# Nanobody mutations at a mixed polar and hydrophobic site on monooxygenase YcnE

This site on monooxygenase YcnE, from unclassified Methanosarcinaceae, posed a problem of mixed chemistry. Hydrophobic side chains lay between helices and a strand, bordered by both acidic and basic residues, so a binder had to bury nonpolar surface while accommodating opposite charges.

Target sequence: MFIVLAQFKIKPGTKDEFIRLAGPLVMGSRAEVGCLSYELFESTERENVLIIVEKWIDRAVFENHVATAHFEIFGKTAGPLLIEERDVRMYPAYEECQ

Starting nanobody: QVQLVESGGGLVQAGGSLRLSCAASGRTSGIKYSGWFRQAQGKEREFVATITSIGGSTYYTNSVKGRFTISRDDATNTVYLQMNSLKPEDTAIYYCAAVGWGLPLSGISANNFLYWGQGTQVTVSS

Structure prediction before any mutation:
């Protein structure tokens, strides 16, 4: 399993626009082969901080994801709303079988 | 997809120099940051240097400042690490890495990078 945590710090007053721009990204990502989950959350304590929590079958599937139109369009259109570059962390992980 | 291939590693005496190369292929136009990491035996992979694809801005870990220089050649999609005044402590496997979006303002680590080379061994003898 390949886990990705993408954190965004956005300009005050832009949260509704950011969430709107993220809609096609989230829906497109969930439709990709090998996407196990893809969810956008907002921080309850830090205003204007959001995170996408992503689970993928493996690194190769995630590499296909970052080449998609919905990923590239989101990067271009949401970029101006950020106060700093996004903090994306990637973790190879093993899931225990039950 | 992006493939990275390192070259230029080897054995060198303390005080010597080596130049590492990292050739990128595939969807290289999406690369925003390229960098070098190193891993000494029994240690975690540590950040060495980064360079931006646009503007050529560089950043180095403190232990290599003034001795190592990261550069890039856009015509060949190649990133270099010039290593001067080498010390036995620089002995490690050196990895090329790249990412297409951004890096945090502080705390750059291996898990910020998506694309990796297979590594090249650098051994500095006393």
């Amino acid at each position: 399993m390949f886990i990705v945590l993408a954190q965004f710090k956005i300009k005050p007053g832009t949260k509704d626009e950011f969430i709107r721009l993220a809609g096609p990204l989230v829906m497109g990502s969930r439709a990709e082969v090998g996407c196990l989950s893809y969810e956008l959350f907002e921080s309850t304590e830090r205003e204007n901080v959001l995170i996408i929590v992503e689970k993928w079958i493996d690194r190769a599937v995630f590499e296909n994801h970052v080449a998609t139109a919905h990923f590239e369009i989101f990067g271009k259109t949401a970029g101006p709303l950020l106060i700093e570059e996004r903090d994306v962390r990637m973790y190879p992980a093993y899931e225990e079988c039950q | 997809q992006v493939q990275l291939v390192e070259s230029g590693g080897g054995l060198v005496q303390a005080g010597g120099s080596l130049r590492l190369s990292c050739a990128a292929s595939g969807r290289t136009s999406g690369i925003k940051y390229s960098g070098w990491f190193r891993q000494a035996q029994g240690k975690e992979r540590e950040f060495v240097a980064t360079i931006t694809s646009i503007g050529g801005s560089t950043y180095y870990t403190n232990s290599v400042k003034g001795r190592f220089t990261i550069s890039r050649d856009d015509a060949t999609n190649t990133v270099y690490l010039q290593m001067n005044s080498l010390k036995p402590e620089d002995t490690a496997i050196y990895y090329c890495a790249a990412v297409g979006w951004g890096l945090p303002l502080s705390g750059i680590s291996a898990n910020n990078f998506l694309y990796w080379g297979q590594g090249t061994q650098v051994t500095v003898s006393s």

Residues were numbered sequentially along each chain, not by an antibody scheme. All structures, and all judgments of whether binding rose, fell or held steady, came from computation rather than experiment. Each mutant was built on and compared with the working design, the best obtained so far.

## G107R + N111Q + N112V + L114Y

In the binder's CDR3, Gly107, Asn111 and Asn112 hydrogen-bonded along target residues Asp87 to Tyr91, while Leu114 packed against target Phe62, Glu63 and Met90. The mutant was predicted to destabilize the complex greatly. Gln111 and Val112 lacked the asparagines' side-chain hydrogen bonds. Arg107 gained salt bridges but approached target Lys9 and Arg89, possibly incurring repulsion.

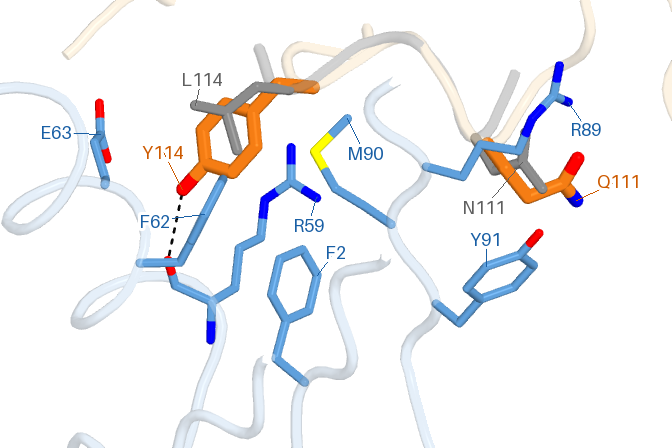
L114Y and N111Q near target Phe62, Arg89, Met90 and Tyr91, with old side chains gray, new ones orange and target residues blue. The close-ups each come from a single predicted structure, whose polar contacts are dashed; the description keeps to bonds found in a majority of the models.

## R27N + Y33L + Y115M

In CDR1, Arg27 formed a salt bridge with target Glu72 and Tyr33 hydrogen-bonded to target Glu85; CDR3 Tyr115 rested on target Glu63. A large predicted loss followed. No reliable binding geometry emerged, leaving the cause unresolved.

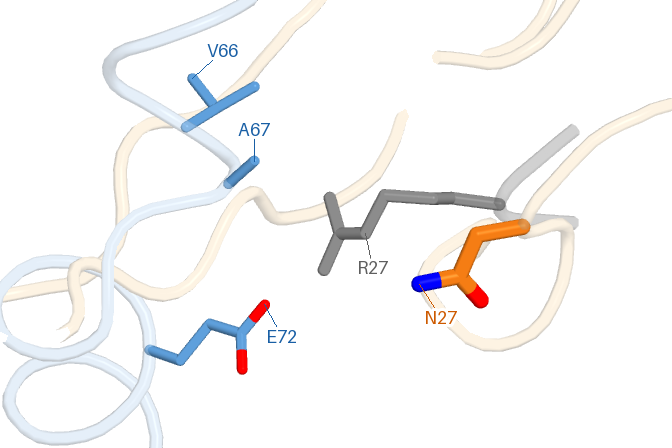
R27N superposed on the earlier pose, near target Val66, Ala67 and Glu72.

## R27V + K32R + Y33L + N111D

Binder Arg27, Tyr33 and Asn111 engaged target Glu72, Glu85 and Arg89 to Tyr91, respectively; Lys32 had no persistent partner. The modelled interface deteriorated sharply. Docking became uncertain, so any attraction between Asp111 and target Arg89 could not be assessed.

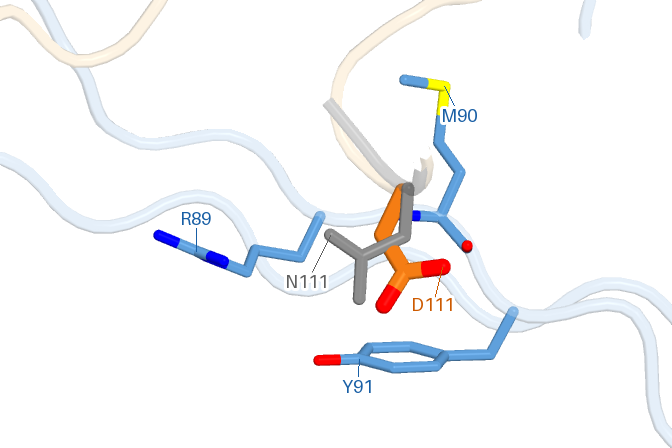
N111D overlaid on the earlier pose, with target Arg89, Met90 and Tyr91.

## R27K + Y33Q + N111D + N112F

The same Arg27, Tyr33 and Asn111 contacts were altered, together with binder Asn112, which hydrogen-bonded to target Asp87 and the Val88 backbone. This combination was predicted to diminish binding severely. Lys27 and Gln33 made no lasting contact, and Phe112 supplied only packing. Asp111 lacked the hydrogen bond to target Arg89, suggesting that opposite charge alone did not secure a pairing.

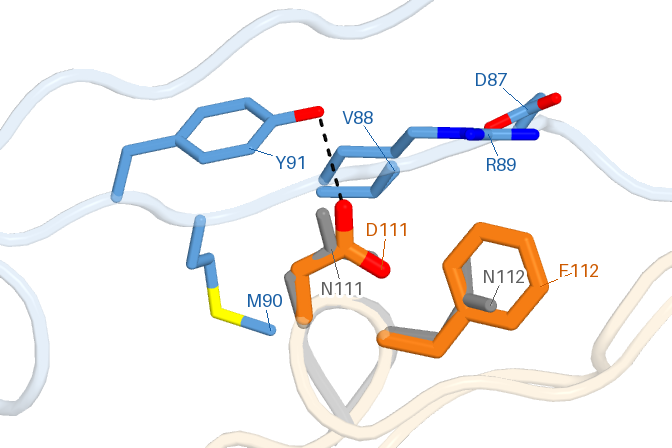
N111D and N112F beside target Asp87 through Tyr91.

## S109T

CDR3 Ser109 hydrogen-bonded to target Arg89. Threonine was predicted to stabilize the complex, and this mutant became the working design. Thr109 kept the bond, and its branched side chain may have restrained the loop. Binder Asn111 exchanged its hydrogen bond with target Tyr91 for another to the Met90 backbone, while binder Arg27 lost its contacts.

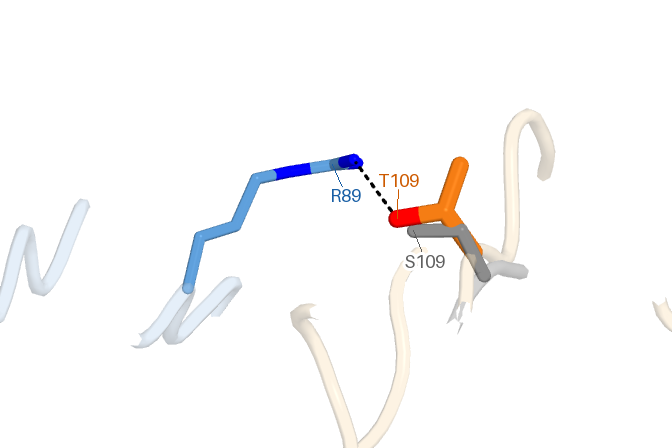
S109T next to target Arg89.

## Y33H + P104R + T109N + Y115F

Binder Tyr33, Pro104, Thr109 and Tyr115 contacted target Glu85, Asp87, Arg89 and Glu63, respectively. The result was a large predicted loss. His33 disengaged, and Asn109 only grazed target Arg89. Arg104 paired with target Glu84 and Asp87 but lay near Lys9 and Arg89, so repulsion or the loss of proline's rigidity may have contributed.

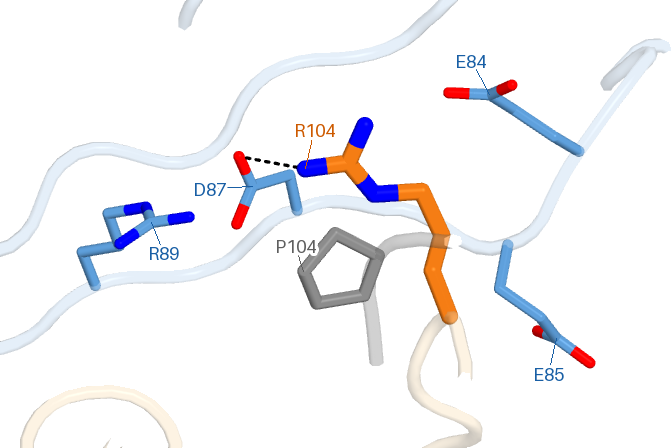
P104R among target Glu84, Glu85, Asp87 and Arg89.

## N112G + L114K + Y115F

Binder Asn112 bonded to the target strand, Leu114 packed against target Phe62 and Met90, and Tyr115 against Glu63. Predicted binding fell steeply, and the nanobody could not be placed reliably. Lysine plausibly suited the leucine's largely nonpolar surroundings poorly.

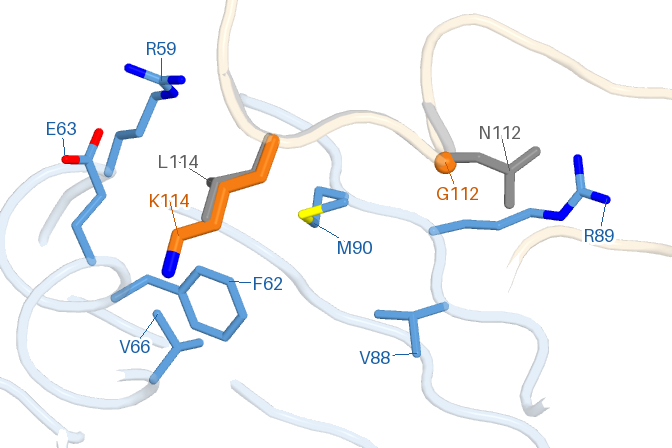
L114K and N112G superposed on the earlier pose, near target Phe62, Glu63, Arg89 and Met90.

## W101F + L103D + P104R

In CDR3, Trp101 packed against target Phe62, Val66, Phe71, Arg86, Val88 and Met90. Leu103 brushed target Glu85 and Arg86, and Pro104 lay on Asp87. The mutations were predicted to destabilize the complex strongly. No dependable pose resulted, although phenylalanine would be expected to fill less of the hydrophobic patch.

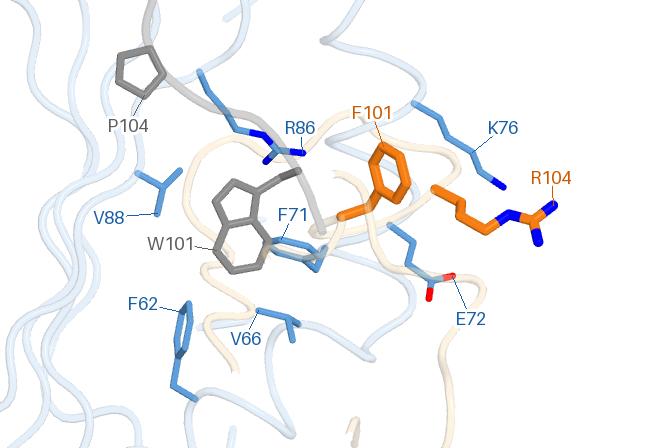
W101F and P104R overlaid on the earlier pose, with target Phe62, Val66, Phe71 and Val88.

## Y33F + P104G + N111I

Binder Tyr33 bonded to target Glu85, Pro104 rested on Asp87, and Asn111 bonded to the Met90 backbone. The modelled interface deteriorated greatly, and its geometry was uncertain. Glycine may have loosened the loop, and isoleucine could not form side-chain hydrogen bonds.

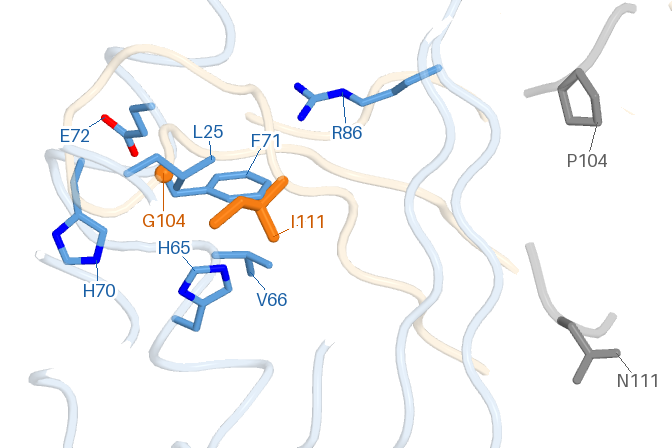
N111I and P104G superposed on the earlier pose, with target His65, Val66, His70 and Phe71.

## L103G + N111D + Y115F

Binder Leu103 lightly touched target Glu85 and Arg86, Asn111 lay along Arg89 to Tyr91, and Tyr115 met Glu63. A large loss was predicted, with no trustworthy pose. Aspartate lacks asparagine's side-chain hydrogen-bond donor, which may have mattered beside the target backbone.

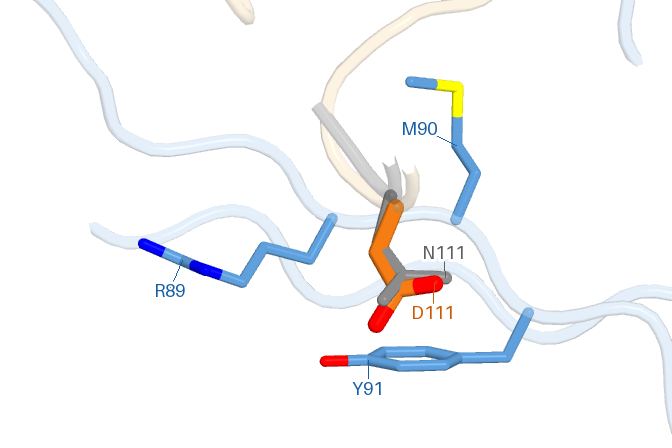
N111D overlaid on the earlier pose, beside target Arg89, Met90 and Tyr91.

## G102Y + G107I + L114F + Y115F

Binder Gly102 skimmed target Glu85 and Arg86, the Gly107 backbone bonded to Arg89, and Leu114 and Tyr115 lay against the helix bearing Glu63. These mutations were predicted to diminish binding greatly. No well-defined pose was obtained; the added bulk may have disturbed CDR3.

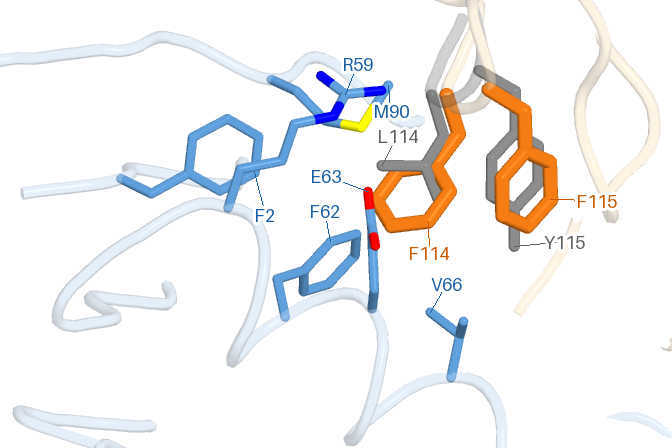
L114F and Y115F near target Arg59, Phe62, Glu63 and Met90.

## G102R + L103I + A110D + N112Q

Binder Gly102 and Leu103 made marginal contact with target Glu85 and Arg86, Ala110 had no steady partner, and Asn112 bonded to target Asp87 and Val88. The modelled interface improved, and all four mutations entered the working design.

Arg102 formed a salt bridge with target Glu85, which binder Lys32 and Tyr33 released, and binder Pro104 gained packing on that loop. Gln112 packed on target Arg89 without the former hydrogen bonds, Ile103 stayed peripheral, and Asp110 made no steady contact. Closer engagement of the acidic loop may have helped, but no mutation was tested alone.

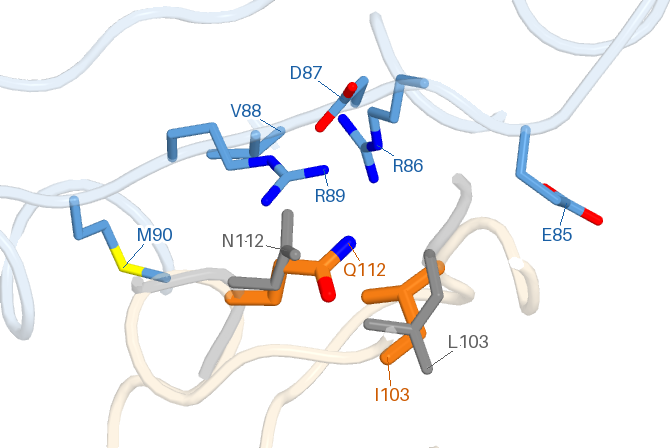
N112Q and L103I alongside target Glu85 through Met90.

## G30A + Y33H + I54K

None of CDR1 Gly30, CDR1 Tyr33 or CDR2 Ile54 now touched the target consistently. The mutations were predicted to boost binding and were carried into the working design. The new residues also made no steady contact, and binder Arg102 lost its salt bridge, so the contacts did not explain the gain.

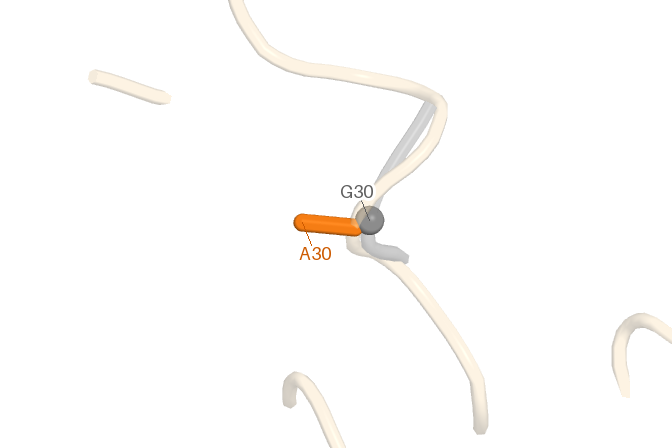
G30A, with no target residue close enough to be drawn.

## G107Q + Q112Y + Y115K

Binder Gly107 grazed target Arg89, Gln112 packed against it, and Tyr115 lay on target Glu63. This mutant was predicted to destabilize the complex. Tyr112 added hydrogen bonds to target Asp87 and Arg89, and Lys115 formed a salt bridge with Glu63. However, binder Trp101 lost target Met90, Pro104 lost Glu85, and Thr109 lost Arg89, suggesting that the new contacts came at the expense of the loop's overall fit.

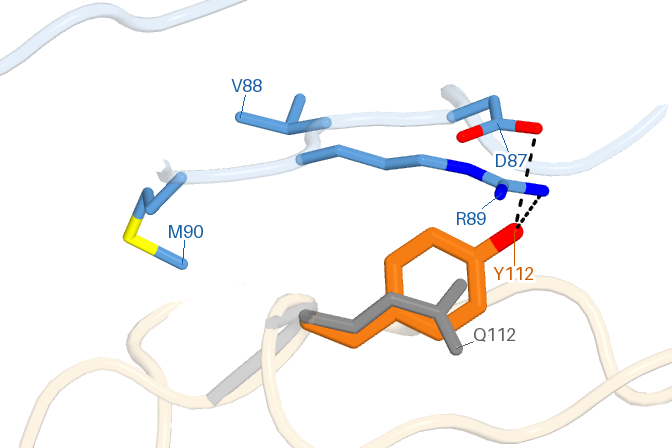
Q112Y beside target Asp87, Val88, Arg89 and Met90.

## P104I + T109S + F113L + Y115F

Binder Pro104 packed on target Glu85 and Asp87, Thr109 bonded to Arg89, Phe113 brushed Arg59 and Met90, and Tyr115 met Glu63. The predicted loss was large, and docking was unreliable. Removing the proline and reversing S109T may both have relaxed CDR3.

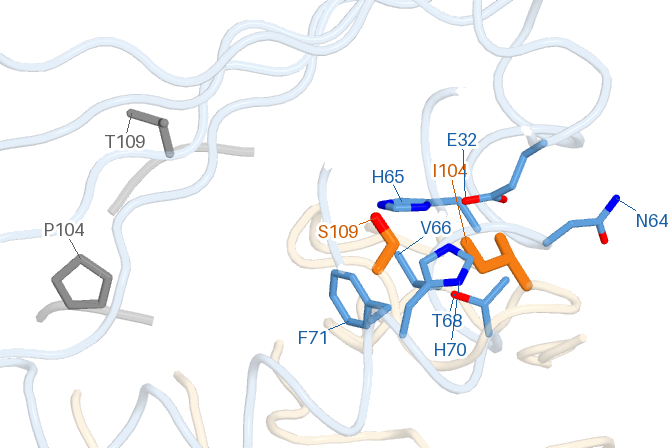
P104I and T109S superposed on the earlier pose, with target Asn64, His65, Val66 and His70.

## W101Y

Binder Trp101 spanned the hydrophobic patch between the target's helices and strand. This single mutation was predicted to diminish binding sharply. Tyr101 still reached target Phe71, Arg86 and Val88 but lost Phe62, Val66 and Met90, and binder Asn111 also lost contacts. The smaller, more polar ring apparently could not cover the patch.

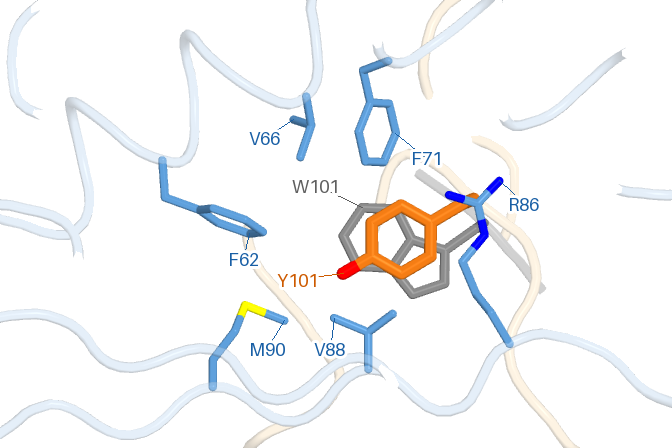
W101Y among target Phe62, Val66, Phe71, Arg86, Val88 and Met90.

## I103S + N111L + L114I

Binder Ile103 skirted target Glu85 and Arg86, Asn111 hydrogen-bonded to Arg89, Met90 and Tyr91, and Leu114 packed against Phe62, Glu63 and Met90. The modelled interface deteriorated severely, leaving no credible pose. Loss of the Asn111 amide or altered branching at position 114 could have been responsible.

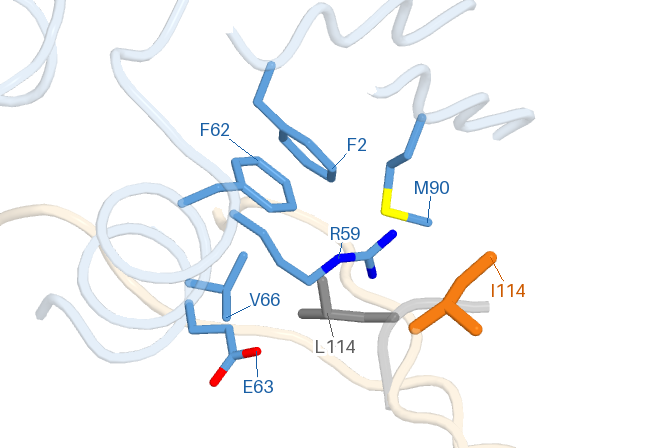
L114I overlaid on the earlier pose, near target Phe62, Glu63 and Met90.

## R102L + I103F + F113L

Binder Arg102 packed on target Glu85, while Ile103 lightly touched Glu85 and Arg86, and Phe113 grazed Arg59 and Met90. A large predicted loss resulted, and the pose was uncertain. Leucine may have suited the acidic loop less well than arginine, or Phe113 may have supported CDR3 internally.

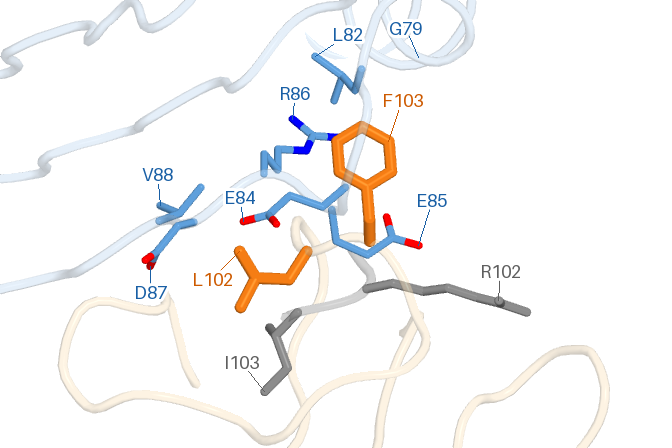
I103F and R102L superposed on the earlier pose, near target Glu84 through Val88.

## Final design and site preferences

The best design combined G30A + Y33H + I54K + G102R + L103I + S109T + A110D + N112Q. Its interface was modelled with confidence, and it was predicted to bind far better than the starting nanobody.

Final nanobody: QVQLVESGGGLVQAGGSLRLSCAASGRTSAIKHSGWFRQAQGKEREFVATITSKGGSTYYTNSVKGRFTISRDDATNTVYLQMNSLKPEDTAIYYCAAVGWRIPLSGITDNQFLYWGQGTQVTVSS

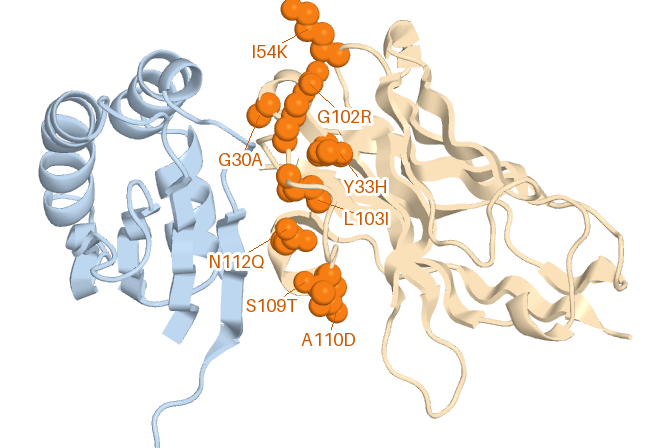
The final complex, with the target pale blue, the binder pale orange and mutated side chains as orange spheres.

The predictions favored an interface carried by CDR3. Its clearest requirement was the large indole of Trp101 across target Phe62, Val66, Phe71, Val88 and Met90, with aliphatic Leu114 alongside. The target strand from Arg89 to Tyr91 suited small, neutral hydrogen-bonding residues, namely Asn111 and Thr109, with threonine preferred to serine. Binder Arg102 and Pro104 covered the region around target Glu85, Gln112 rested on Arg89, and Tyr115 on Glu63. Outside CDR3, binder Arg27 paired with target Glu72 and framework Gln1 bonded to Asn64.

The predictions argued against a smaller ring at binder position 101. They also disfavored every mutant that replaced Pro104, Gly107, Asn111, Phe113, Leu114 or Tyr115, although those positions were only changed in combinations. Arginine near target Lys9 and Arg89 appeared best avoided, as did extra polar contacts gained at the cost of existing CDR3 packing.